Designing a minibinder against a CinA family protein

The target is a CinA family protein from Akkermansiaceae, possibly a single domain of it, and the binder is a helical miniprotein of 92 residues.

Target sequence: MNPEIDLLAFAAVENLKAAGLTVTTAESCTGGMIATALTEVPGASQVFRYGWVTYCNEAKERLLNVPTELIEEHTVVSEPVVAAMATAAMRQSGADIAVAVSGNAGPSAAEGEPPVGTVCIALARRGAARPVHTETIYLPGMNRRQLRQRVTAKVLQLIAGAAS

Starting binder: SSPELKKELKFLLNLAIVLSKGYDEIPNLTPKQKETYKDIMSILLEVAKNVVYSEETGKEVEIDAQKVIDAIIDFRRDAGISMDAIEEVLAQ

The site is mostly helical. An early stretch of the target presents P3, E4, D6, L7, L8, F10, A11 and E14, and a late stretch adds R150, A153, K154, Q157 and A160. Binder helices 1 and 2 lie against this surface. All structures here are computed, and every statement about binding comes from a prediction rather than a measurement. Each step modifies the running best and is compared with it, and substitutions always refer to the binder.

1. What does L5→R, in helix 1, do to the starting design? Prediction: affinity is expected to increase. Neither side chain keeps steady contact with the target. Elsewhere, binder Y53 gains packing on target F10, binder S20 gains packing on target Q157, and binder D24 no longer sits near the like-charged target E4. Any benefit is therefore probably indirect. R5 is carried forward in the new running best.

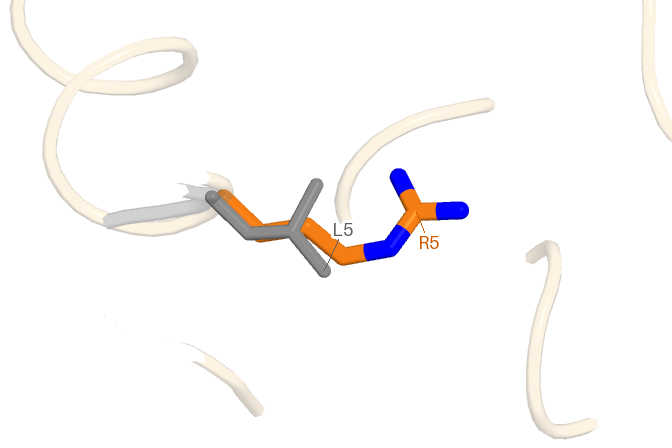
L5→R, with the old side chain gray and the new one orange; target residues, blue in the close-ups, are too distant to appear here. These views use one predicted model apiece and draw its polar contacts as dashes; the description keeps to bonds found in a majority of the models.

2. How does the design respond to Y23→A in helix 1 with Y37→K, L44→M and L45→I in helix 2? Prediction: a large loss. A23 gives up the tyrosine's packing on target R150, and K37 replaces a hydrogen bond and packing at target E4 with a salt bridge. M44 still meets target L7, but I45 and binder L13 both lose target F10. Poorer cover of that aromatic ring may matter, though no single substitution can be blamed.

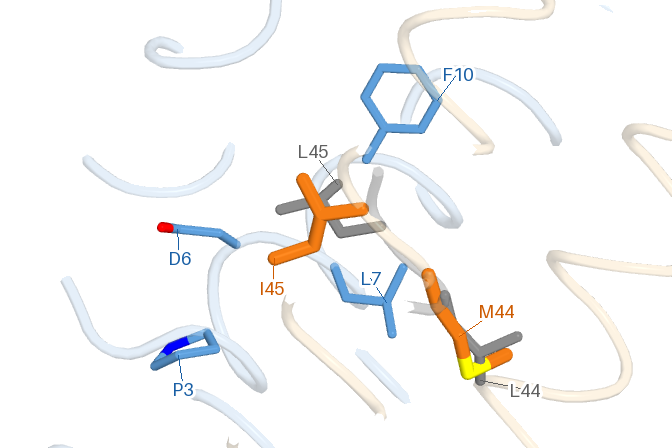
L45→I and L44→M beside target P3, D6, L7 and F10.

3. What follows from S20→W in helix 1? Prediction: the substitution is predicted to destabilize the complex greatly. Serine touches target L8 and hydrogen-bonds to target Q157, whereas tryptophan spreads over target E4, L8, A153, K154 and Q157. The serine's hydrogen bond goes, as do binder D24's bond to Q157 and binder Y23's packing on target R150. The bulky ring may be hard to accommodate among these particular neighbors.

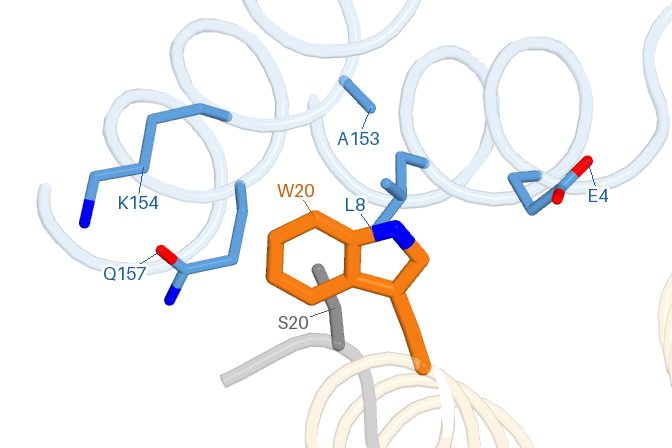
S20→W among target E4, L8, A153, K154 and Q157.

4. What is the effect of I17→H in helix 1? Prediction: predicted affinity decreases sharply. Isoleucine rests on target A160, while histidine leaves it to pack against and hydrogen-bond with target Q157. Binder L13 also loses target F10. A new polar bond seems to be poor compensation for the nonpolar fit against alanine.

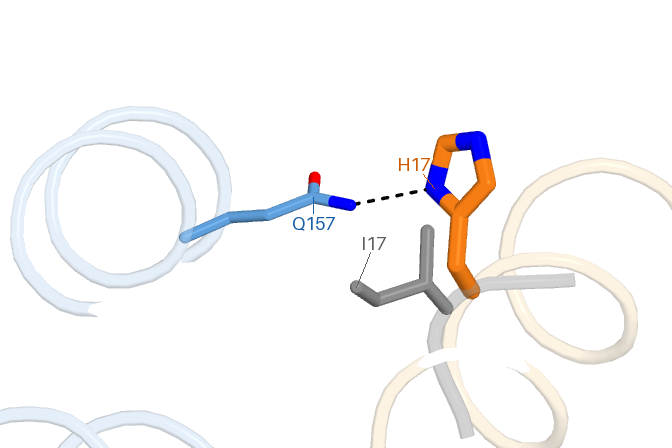
I17→H near target Q157, with the old binder overlaid on the new pose.

5. What happens with L13→Y and Y23→T in helix 1, plus Y37→G and L44→M in helix 2? Prediction: the set is predicted to be very harmful. No reliable binding pose emerges, so new contacts cannot be described. The original residues meet target F10 and A11 (L13), R150 (Y23), E4 (Y37) and L7 (L44). Several supports change at once, and glycine may also loosen its helix.

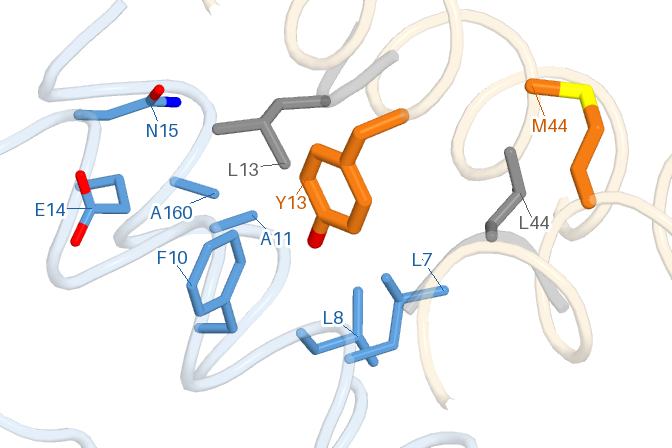
L13→Y and L44→M, with target residues including L7, F10, A11 and A160.

6. How does K21→S, in helix 1, compare? Prediction: it is expected to reduce affinity. Lysine lies against target Q157, which the short serine only grazes. Binder S20 and D24 lose their hydrogen bonds to that glutamine too, suggesting that the long side chain helps hold this group of contacts together.

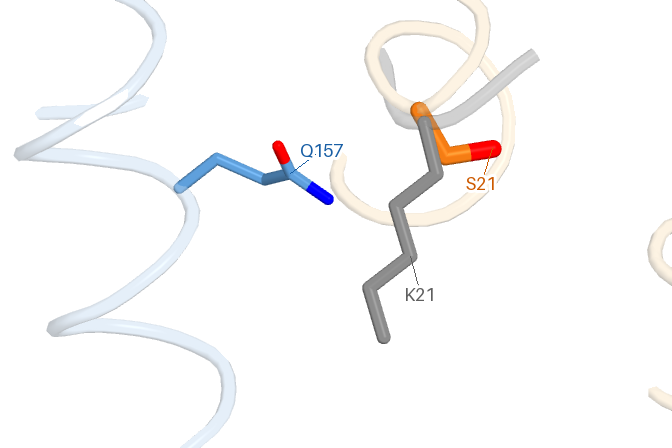
K21→S next to target Q157.

7. What comes of S20→W in helix 1 with T36→A, Y37→A and I43→K in helix 2? Prediction: a loss, though a smaller one than for S20→W alone. W20 covers the same patch as in step 3 and now also hydrogen-bonds to target E4, which A37 has released. Binder Y23 moves from target R150 to E4. Positions 36 and 43 make no steady target contact before or after. Removing Y37 may give the tryptophan room, but that effect is not isolated.

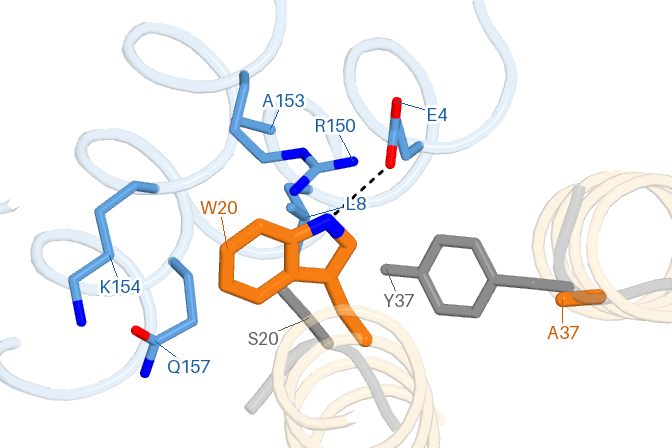
S20→W and Y37→A around target E4, L8, R150, A153, K154 and Q157.

8. Does N14→Q, in helix 1, change anything? Prediction: the substitution is predicted to be harmless, with no clear gain. Asparagine only brushes target S164, and glutamine has no lasting partner. Exchanging similar amides at the rim apparently matters little, and N14 stays.

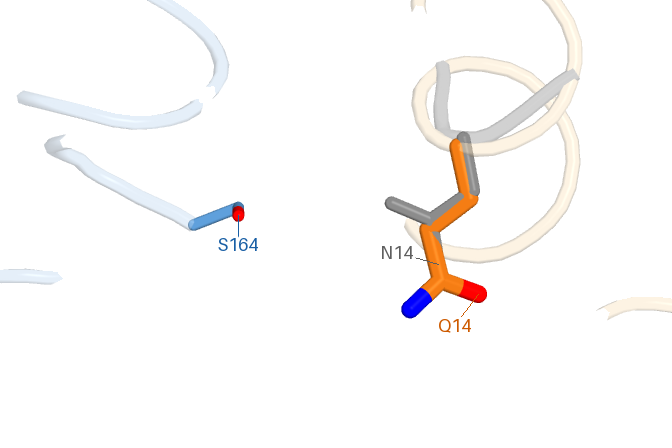
N14→Q near target S164.

9. What results from N14→A and K21→E in helix 1, with Y37→D and L45→P in helix 2? Prediction: affinity is expected to fall steeply, and the binder cannot be placed with confidence. Proline tends to break helices, and here it replaces a leucine that covers target D6, L7 and F10. D37 could repel target E4, while E21 removes the lysine lying on target Q157. These are plausible causes that the step cannot separate.

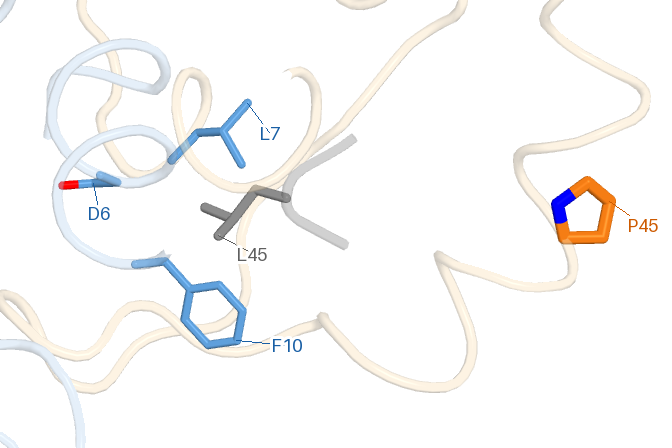
L45→P beside target D6, L7 and F10, with the variant overlaid on the earlier design's pose.

10. How does L44→I, in helix 2, fare? Prediction: it is predicted to destabilize the complex. Both isomers pack on target L7, so the contacts do not explain the difference. Isoleucine branches closer to the backbone, which may suit the helix or the local fit less well.

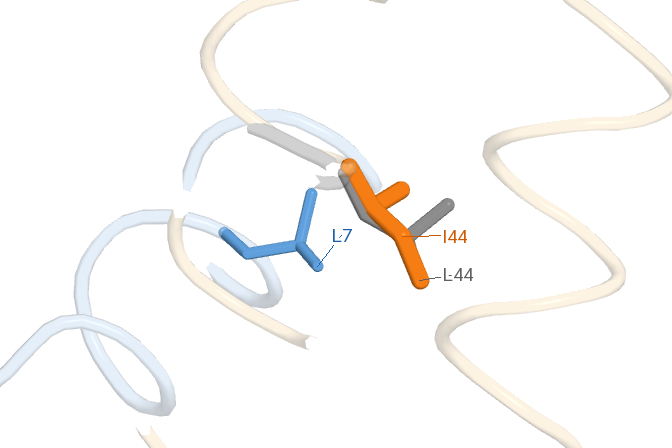
L44→I against target L7.

11. What about L13→K in helix 1 with Y37→S, L45→H and A48→G in helix 2? Prediction: a large loss, with no dependable model of the complex. In the running best, L13, L45 and A48 all touch target F10, and Y37 binds target E4. Surrounding a phenylalanine with charged, polar or absent side chains probably undoes a hydrophobic patch, although the individual contributions are unknown.

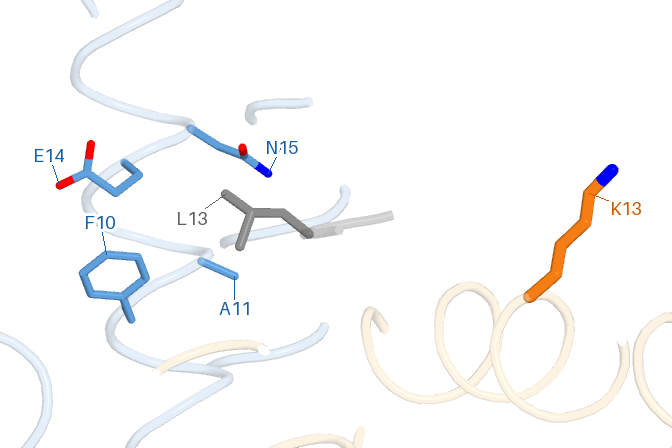
L13→K near target F10, A11, E14 and N15, with the variant overlaid on the earlier design's pose.

12. What is the outcome of L9→F and L13→Y in helix 1, with Y37→M and K49→R in helix 2? Prediction: the combination is predicted to be strongly harmful. F9 turns a glancing contact with target F10 and E14 into packing, and R49 stays on F10. Y13, however, keeps target A11 but trades F10 for target A160, and M37 lets go of target E4. Binder I17 loses A160, and binder S20 and K21 lose their packing on target Q157. The larger rings may push helix 1 out of place.

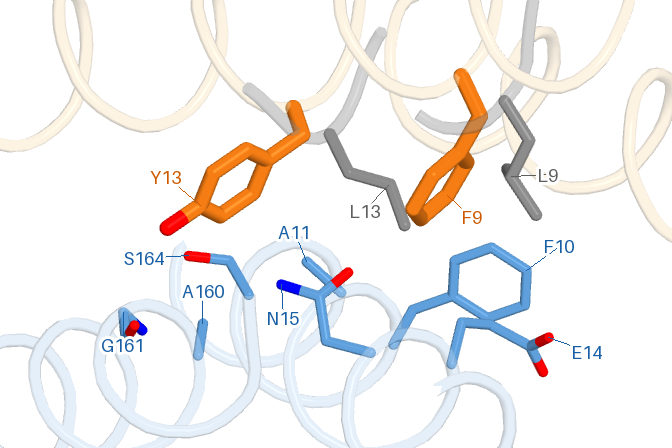
L13→Y and L9→F, with target residues including F10, A11, E14 and A160.

13. What does K38→L, in helix 2, bring? Prediction: affinity is expected to stay about the same. Leucine packs on target P3 as lysine does, so a hydrocarbon surface seems sufficient here. The salt bridge between binder D24 and target R150 disappears without an evident net cost. The running best keeps K38.

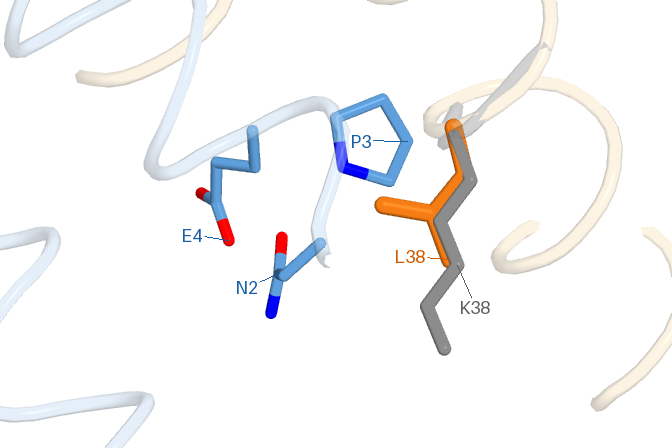
K38→L beside target N2, P3 and E4.

14. How do S20→W in helix 1, Y37→A in helix 2, and I63→K and R76→F in helix 3 act together? Prediction: the set is expected to enhance affinity. W20 packs on target E4, L8, A153, K154 and Q157. With Y37 gone, binder W20 and Y23 both hydrogen-bond to E4, and binder I17 gains packing on Q157. Positions 63 and 76 have no steady target contact in either form. The interface resembles that of step 7, so contacts hardly explain the opposite outcome. The helix 3 substitutions may support the fold, or T36→A and I43→K may have been costly. All four substitutions enter the running best.

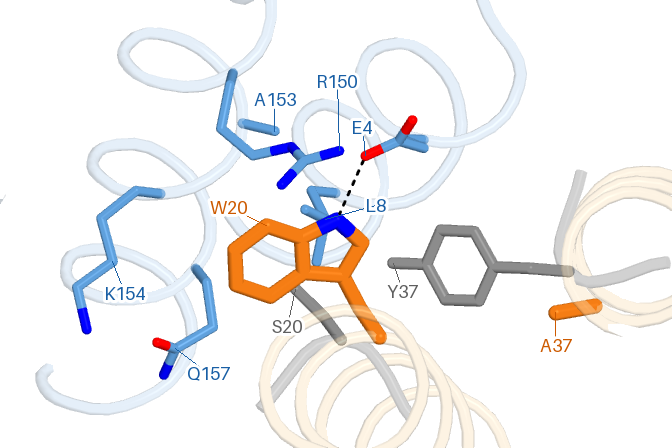
S20→W and Y37→A with target E4, L8, R150, A153, K154 and Q157.

15. What happens with W20→F and D24→G in helix 1, plus K38→Y and M41→W in helix 2? Prediction: predicted affinity decreases. F20 keeps target A153, K154 and Q157 and gains packing and a backbone hydrogen bond at target R150, but it loses target E4 and L8. G24 cannot form the salt bridge to R150. Y38 stays on target P3, whereas W41 loses target L7, and binder L13 slips off target F10 and A11. A weaker hold on the target's early stretch may account for the combined result.

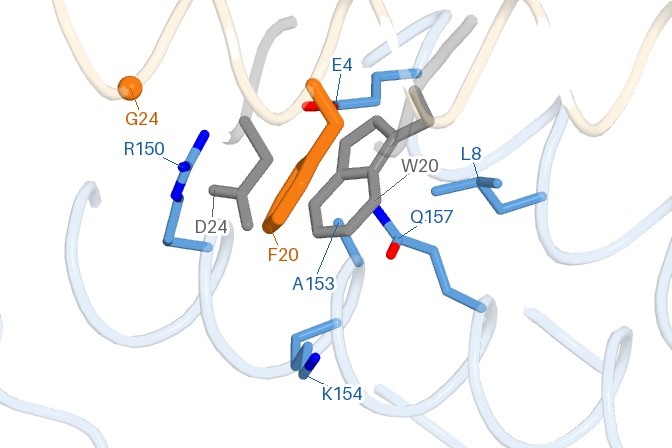
W20→F and D24→G near target E4, L8, R150, A153, K154 and Q157.

The best design overall comes from step 14 and carries L5→R, S20→W, Y37→A, I63→K and R76→F. Its interface is modelled with confidence, and it is predicted to bind better than the starting design.

Final binder: SSPERKKELKFLLNLAIVLWKGYDEIPNLTPKQKETAKDIMSILLEVAKNVVYSEETGKEVEKDAQKVIDAIIDFFRDAGISMDAIEEVLAQ

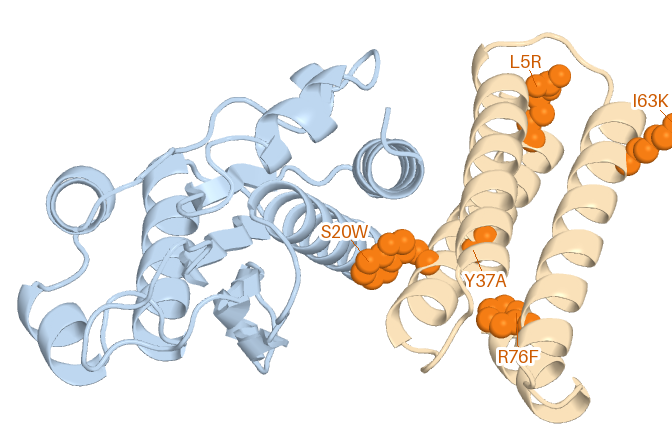
The final complex, with the target pale blue, the binder pale orange and the side chains that differ from the start as orange spheres.

For this target, the predictions favor nonpolar cover of L7 and F10. Binder A16, M41, L44 and L45 meet L7, while binder L13, L45, A48, K49, V52 and Y53 surround F10. Leucine is preferred to isoleucine at 44, and it is the safest choice at 13 and 45, although those two were only changed in combinations. On the target's late stretch, the predictions favor a nonpolar binder residue at 17 against A160 and a long one at 21 against Q157.

Binder W20 can span both stretches and share target E4 with binder Y23, but it is favored only in company with A37, K63 and F76. Binder positions 14 and 38 tolerate the single substitutions tried. The predictions argue against histidine at 17, serine at 21 and tryptophan at 20 on its own, and more tentatively against charge, extra bulk or helix-breaking residues in the cluster around target F10.